A minibinder for a YgjP-like metallopeptidase domain

The surface covered by this binder is mostly helical, with leucine, tyrosine and proline side chains set among charged ones. It belongs to the YgjP-like metallopeptidase domain-containing protein from Butyrivibrio. All structures and binding outcomes here are computer predictions, and none is measured.

Target sequence: MKKNSEAAVTKYINYSDRSGHHSLPVSVIRSKRKTGSVIVNADGSAELRIPLRTSDSTINDMLEGRARWIVEKHKEMKVKEEALKKHMPELTDTQRALLEKRYKKNASEYFPLRVQHFEKIMGVHHKKIAIRDQKTRWGSCSTSGTLSFNWRLIMAPPEVLDYVVVHELAHFTHMDHSKAFWSTVESVMPDYEKHRKWLNDHGQELRI

Starting binder, 70 residues: SEEEEEEEEVKKFYSEAKKLAIVGDKKKLEELKEKVKKLKKKVSSESKNYTRLEHLEFQLKILQEEIEEE

This is the structural model for those sequences.
């Protein structure tokens, strides 16, 4: 008996470029949904997610109509993945665990010093600092006064780490990301936009 | 330029520091700390490379403490 289960079928998009002829697999996944969608994952794999009662003819039409976009996105993700591999040396699981432990220790000692530095400048005071491993954010400020920071920031340029510290400290005076919030950040760090852009462009490289 | 050469040397120091965080070689750690100290004396205190060298000094200090704690 199937409930929200999917029937996995592989379809192929054939294309040619300067390196030759290629066949790109696309996983066709049926589930409880109203519309079809195409997803190209970070590793370059492609998925077509469709309603349970989608005909094979409709699947083929969707693939044909989106084939160019899927191939382009696939190539984009492969280029990004290759760039990430150049920044991640080959480590054993034991070496990776040791490096992570040492970086977390470094972060736990370093962040308090930077917070102390900037909170004096900004005229605010925190209650607690927590070091986190959340993949979806670099830092946060709770209403109770706890500042949380992702340990992977220790691998970023120190000015980028400082930007995150200033950002979270600004939340003591501005809870949202209003113009007043950004004016507060800019008053402490005039070039903050450069560091914000760096995190957007390179944050995924902060891993081991 | 001089700043570009400094930046390249700082990148090399970060790479060496990462390797030392895996291997834990006390002699090489001391050598790197001295190289960082020497370069920091040459770099303008207003430069981003000065800030990066201070960050490196801190990282190497903490790493040394961990290695010695065995």
């Amino acid at each position: 008996m199937k409930k929200n289960s999917e029937a996995a079928v592989t379809k192929y998009i054939n294309y040619s470029d300067r390196s030759g002829h290629h066949s790109l697999p696309v996983s066709v996944i049926r589930s409880k949904r109203k519309t079809g969608s195409v997803i190209v994952n970070a590793d370059g794999s492609a998925e077509l997610r469709i309603p349970l009662r989608t005909s094979d003819s409709t699947i083929n039409d969707m693939l044909e109509g989106r084939a160019r976009w899927i191939v382009e996105k696939h190539k984009e993700m492969k280029v990004k993945e290759e760039a990430l591999k150049k920044h991640m040396p080959e480590l054993t699981d034991t070496q990776r665990a040791l490096l992570e432990k040492r970086y977390k220790k470094n972060a736990s000692e370093y962040f308090p010093l930077r917070v102390q530095h900037f909170e004096k400048i900004m005229g605010v005071h925190h209650k607690k600092i927590a070091i986190r491993d959340q993949k979806t954010r670099w830092g946060s400020c709770s209403t109770s006064g706890t500042l949380s920071f992702n340990w992977r920031l220790i691998m970023a340029p120190p000015e980028v780490l400082d930007y995150v510290v200033v950002h979270e400290l600004a939340h003591f005076t501005h809870m949202d990301h209003s113009k007043a919030f950004w004016s507060t950040v800019e008053s402490v760090m005039p070039d903050y936009e450069k560091h914000r852009k760096w995190l957007n462009d390179h944050g995924q490289e902060l891993r081991i | 330029s001089e700043e570009e050469e400094e930046e390249e040397e700082v990148k090399k120091f970060y790479s060496e520091a990462k390797k030392l965080a895996i291997v834990g070689d006390k002699k090489k750690l001391e050598e790197l700390k001295e190289k960082v100290k020497k370069l920091k004396k040459k770099v303008s205190s207003e430069s981003k490379n000065y800030t990066r060298l201070e960050h490196l000094e801190f990282q190497l200090k903490i790493l040394q403490e961990e290695i010695e704690e065995e």

The binder meets the target with helices 1 and 3. Each step mutates the best design so far, called the reference, and is compared with it. Mutations carry forward only when a step produces a new reference.

Step 1. What does K18E do in binder helix 1?

Result: A predicted loss. The lysine rests against target L99, and the glutamate keeps that contact while adding a hydrogen bond to target Y103. The contacts do not explain the loss, though the charge reversal may be unfavorable here.

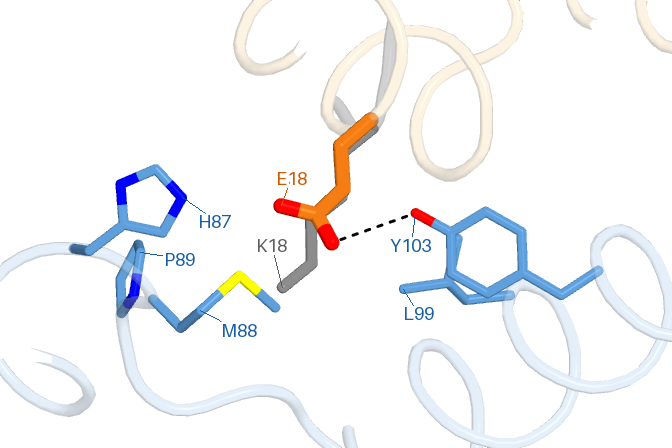
K18E near target L99 and Y103, with the old side chain in gray, the new one in orange and target residues in blue. Each close-up shows one of several predicted models, with close polar atoms joined by dashes; the text follows the consensus of the predictions, so the two can differ.

Step 2. How does the binder fare with L20D in helix 1 and F58A in helix 3?

Result: It is expected to be a much weaker binder. Binder L20 only grazes target R102, and the aspartate has no lasting contact. Binder F58 lies against target E109, Y110 and L113, whereas alanine reaches only Y110. Losing the ring is a likely cause, although the two mutations are not separated.

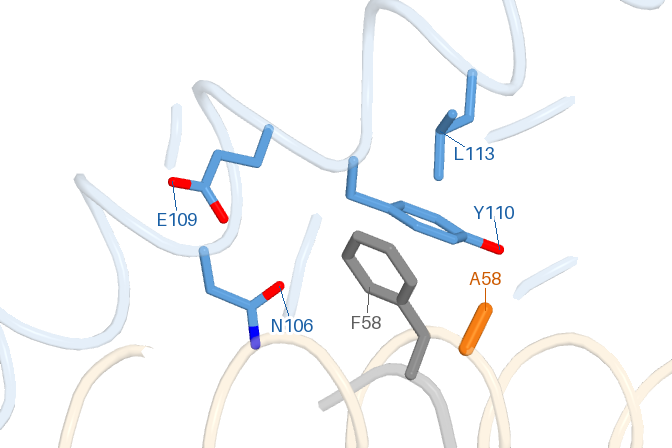
F58A beside target N106, E109, Y110 and L113.

Step 3. What about F58K on its own?

Result: The predicted effect is negative. Lysine still touches target Y110 but gives up E109 and L113, and it brings a positive charge near target R114. A flexible, charged chain seems a poor substitute for a broad nonpolar ring.

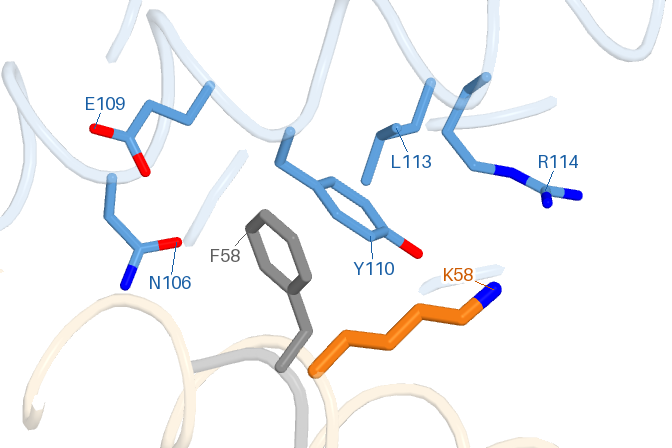
F58K with target E109, Y110, L113 and R114.

Step 4. What follows from I62W in binder helix 3?

Result: It is predicted to be harmless, with no clear gain, so the reference stays. Isoleucine sits against target K105, N106 and E109. Tryptophan keeps these, reaches target R102 and forms a hydrogen bond to E109. Meanwhile binder F58 loses target E109 and binder T51 loses target P158, which may cancel the benefit.

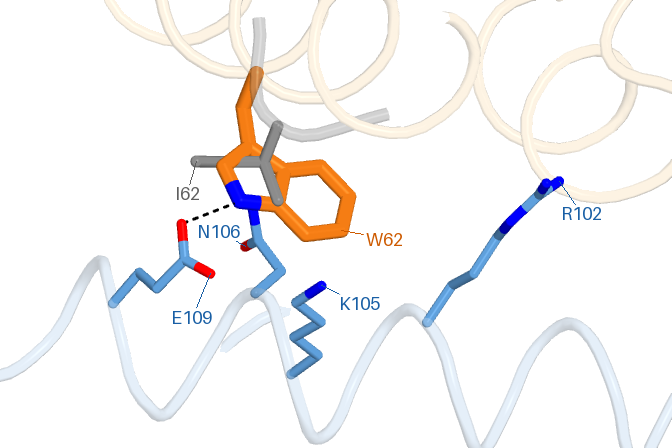
I62W among target R102, K105, N106 and E109.

Step 5. How does F58L compare with the reference?

Result: It is predicted to impair binding. Leucine is hydrophobic like phenylalanine, yet it holds only target Y110 and lets go of E109 and L113. This suggests that the site needs the reach and flat shape of the ring as well as its nonpolar character.

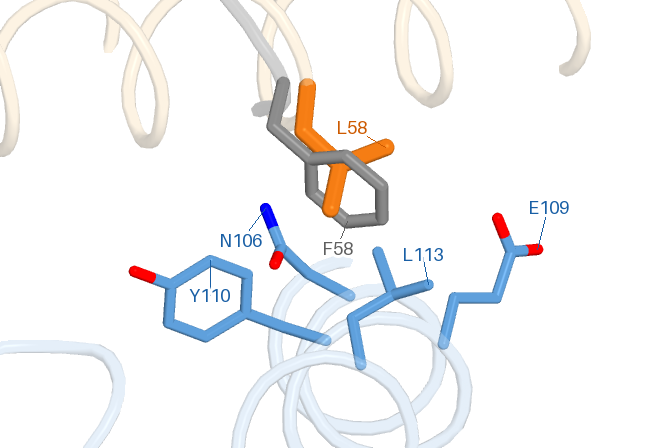
F58L next to target N106, E109, Y110 and L113.

Step 6. What happens when Y14D in helix 1 is combined with I62L in helix 3?

Result: A large predicted loss. In the reference, binder Y14 brushes target P158 and binder I62 meets target K105, N106 and E109. The mutant cannot be placed reliably on the target, so there are no new contacts to interpret, and neither mutation can be singled out.

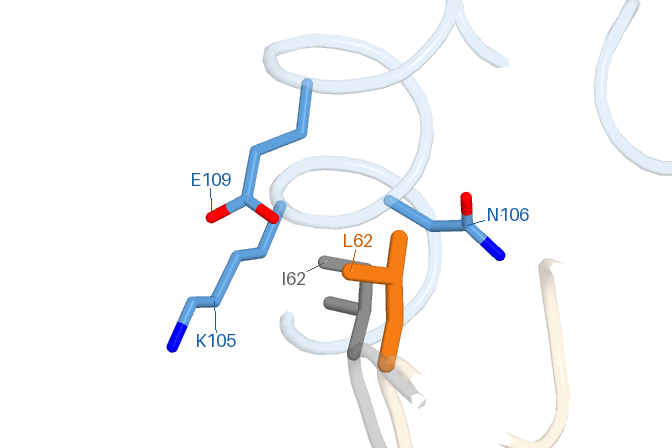
I62L with target K105, N106 and E109.

Step 7. What is the effect of R52N in binder helix 3?

Result: This mutation is predicted to be harmful. Arginine lies on target P158 and forms a salt bridge with target E159. The shorter, neutral asparagine just skims the proline and cannot pair charges with the glutamate, so both length and charge probably matter.

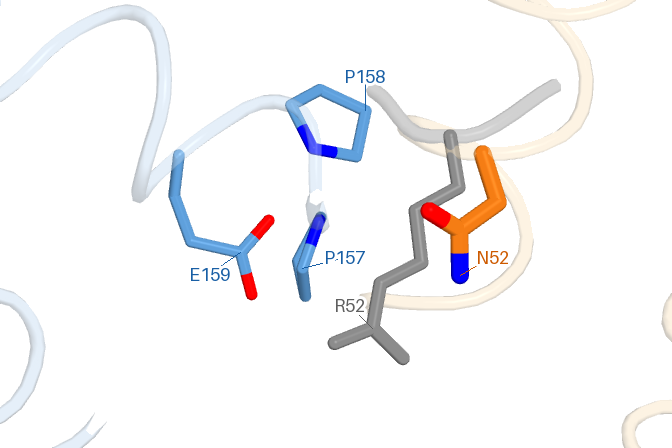
R52N facing target P157, P158 and E159.

Step 8. And E66N, toward the end of binder helix 3?

Result: The design is expected to be a weaker binder. Glutamate leans on target R102 and K105 and makes a salt bridge with R102. Asparagine retains only K105, and binder Q59 also parts from target N106. An acidic side chain appears to suit this basic patch.

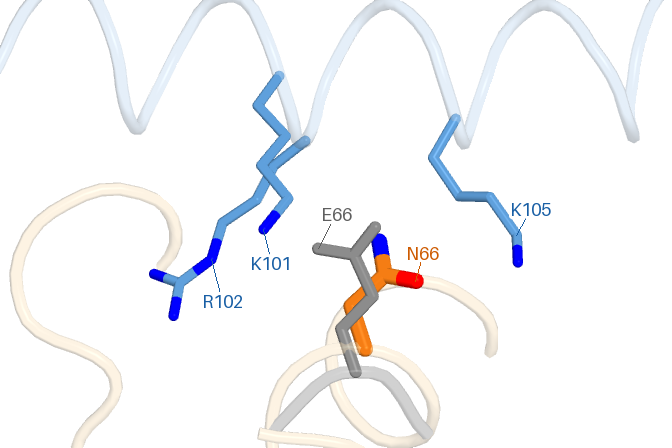
E66N near target K101, R102 and K105.

Step 9. What comes of L63I, an exchange of isomers in helix 3?

Result: The predicted effect is negative. Leucine touches target R102, while isoleucine finds no stable partner, and binder Q59 again loses its packing and hydrogen bond with target N106. Because the isomers are equal in size, branching next to the backbone is the likely problem.

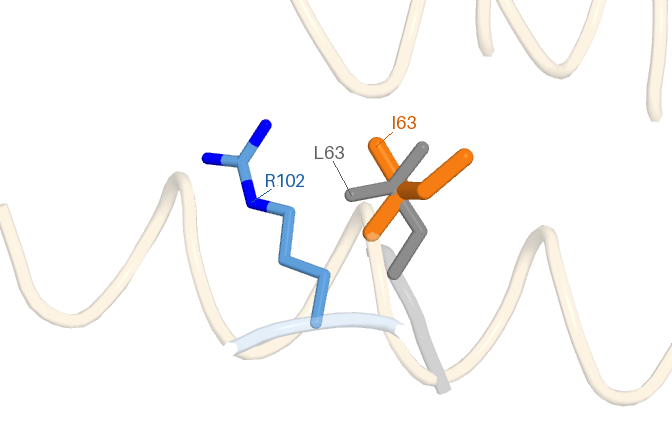
L63I beside target R102.

Step 10. How does K18R in helix 1 turn out?

Result: A predicted gain, and this design becomes the reference. Arginine rests on target L99 just as lysine does, so the contacts offer no clear reason. Taken with K18E, the outcome suggests that a positive charge suits the position, perhaps best when spread over arginine's flat guanidinium group.

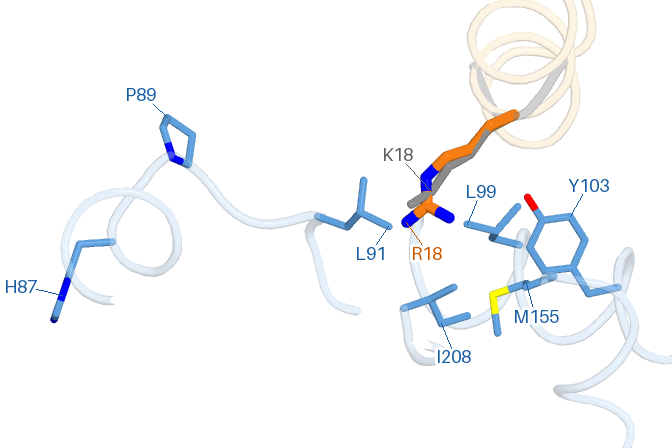
K18R with target L91, L99, Y103, M155 and I208.

Step 11. What does G24S do in the loop after binder helix 1?

Result: Predicted binding is essentially unchanged, and the mutation is not kept. Glycine lies at the edge of contact with target R102, and serine forms a hydrogen bond to it. Binder I62 loses target K105 at the same time. The changes may offset each other, or the new bond may be worth little.

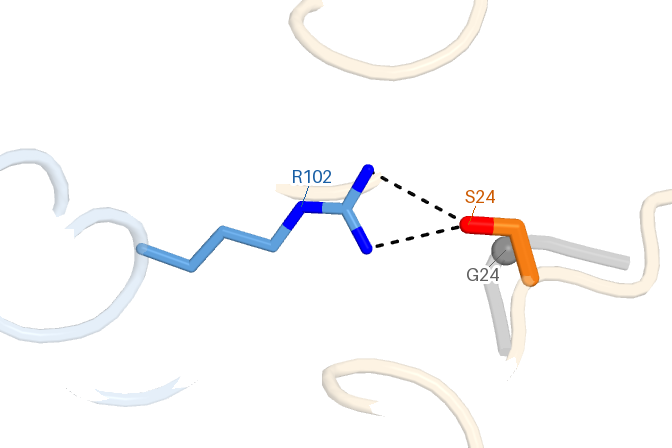
G24S next to target R102.

Step 12. What if F58Y adds a hydroxyl to the ring in helix 3?

Result: It is predicted to impair binding severely. Tyrosine keeps target Y110 and L113 but loses E109. Elsewhere, binder R18 leaves target L99, and binder K48 and E65 come near like charges, target K194 and E109 respectively. The polar hydroxyl may fit poorly and shift the binder, though the local change alone hardly explains so large a loss.

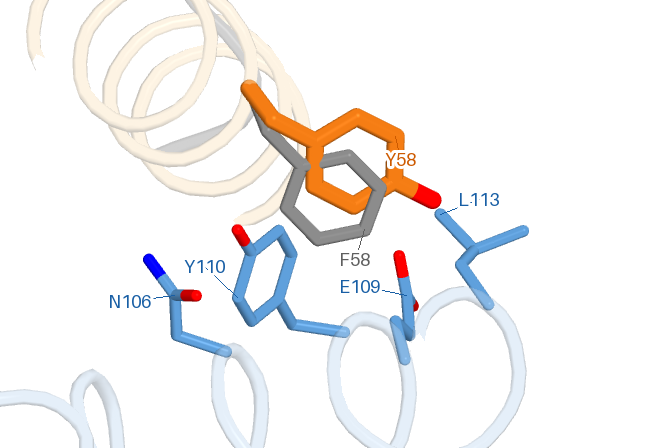
F58Y among target N106, E109, Y110 and L113.

Step 13. How do A21Q in helix 1 and K48V in helix 3 fare together?

Result: The pair is predicted to improve binding and joins K18R in the new reference. Glutamine keeps alanine's backbone hydrogen bond to target R102 and adds packing against target L99, R102 and Y103. Valine settles against target E159, whereas the lysine has no consistent contact. Each mutation covers more of the target, so either or both could be responsible.

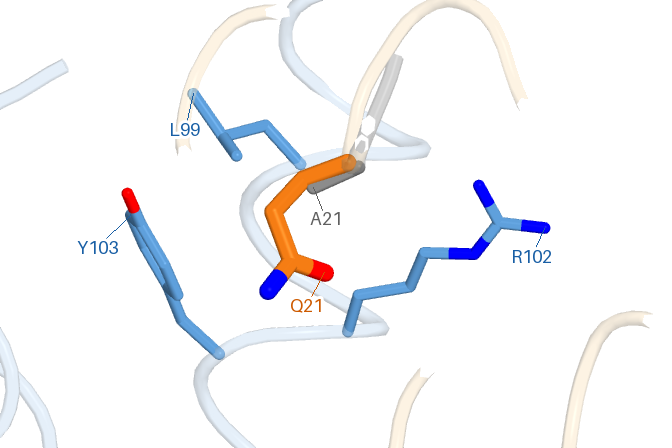
A21Q with target L99, R102 and Y103.

Step 14. What is the outcome of the neighboring mutations T51Y and R52I in helix 3?

Result: The predicted effect is strongly negative. Tyrosine keeps threonine's contact with target P158, extends to E159 and forms a hydrogen bond to target D162. Isoleucine stays on P158 but lacks arginine's salt bridge with E159, and binder V48 loses E159 too. The missing salt bridge is a plausible cause, as with R52N, but the bulky tyrosine may contribute.

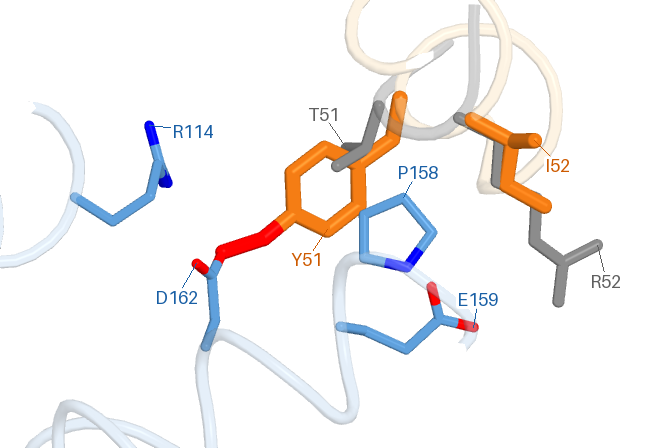
T51Y and R52I near target R114, P158, E159 and D162.

Step 15. What happens when I22V shortens a side chain in helix 1?

Result: The predicted effect is neutral, and the reference keeps isoleucine. Both side chains nestle against target Q95 and L99, so the extra carbon seems to matter little.

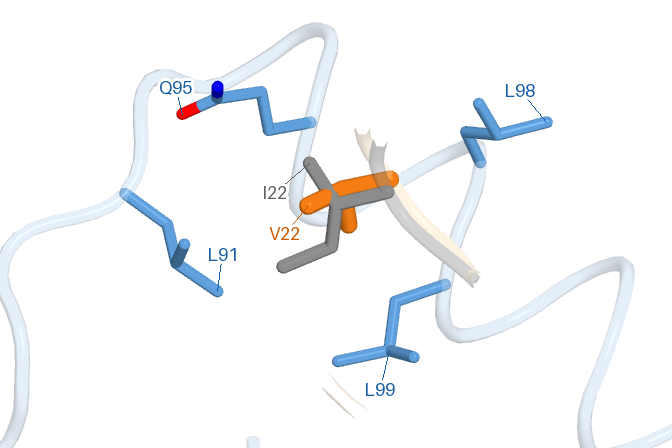
I22V beside target L91, Q95, L98 and L99.

Step 16. What does T51L do in helix 3?

Result: It is predicted to be helpful and enters the reference. Threonine touches only target P158, while leucine spans P158 and E159, with the salt bridge of binder R52 intact. Binder I62 also trades target E109 for N106. Leucine probably covers the proline and the carbons of the glutamate more fully, and it generally favors a helix more than threonine does.

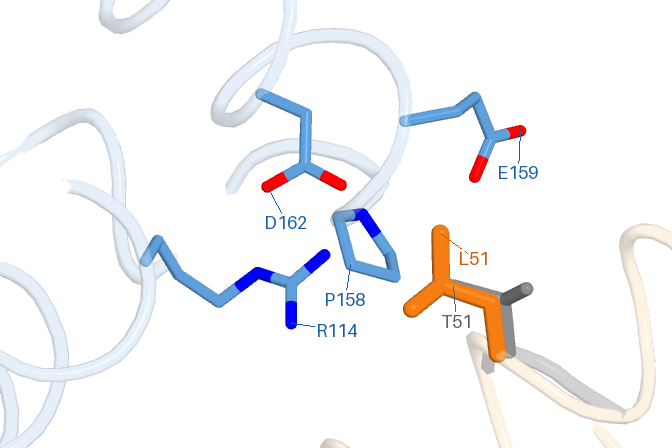
T51L with target R114, P158, E159 and D162.

The best design overall carries K18R, A21Q, K48V and T51L. It is expected to be a much stronger binder than the start, and its interface is modelled with confidence.

Final binder: SEEEEEEEEVKKFYSEARKLQIVGDKKKLEELKEKVKKLKKKVSSESVNYLRLEHLEFQLKILQEEIEEE

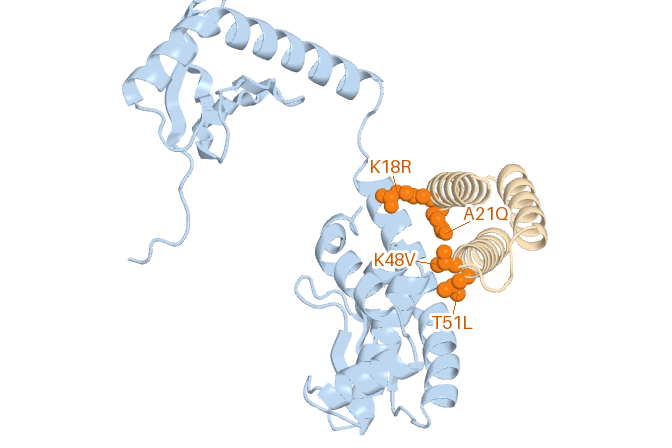
The final complex, with the target in pale blue, the binder in pale orange and the side chains that differ from the start as orange spheres.

What does this target want from a binder? In the middle of helix 3, the predictions favor phenylalanine at binder position 58, against target E109, Y110 and L113. Around target P158 and E159, they favor leucine at binder position 51 and a salt-bridging arginine at 52. Near target R102 and K105, they favor leucine at binder position 63 and glutamate at 66. Binder H55 and Q59 also line the interface, but no substitutes are tested.

On helix 1, the predictions favor arginine at position 18 and a nonpolar side chain at 22, either isoleucine or valine, both beside target L99. Binder Q21 and V48 are supported only as a pair, and position 62 accepts tryptophan about as well as isoleucine.

The predictions argue against shrinking the ring of binder F58 or making it polar, reversing the charge at 18, removing it at 52 or 66, and placing isoleucine at 63. Added hydrogen bonds bring no predicted gain in these steps. The favored designs extend packing while preserving the phenylalanine and the salt bridges on either side of it.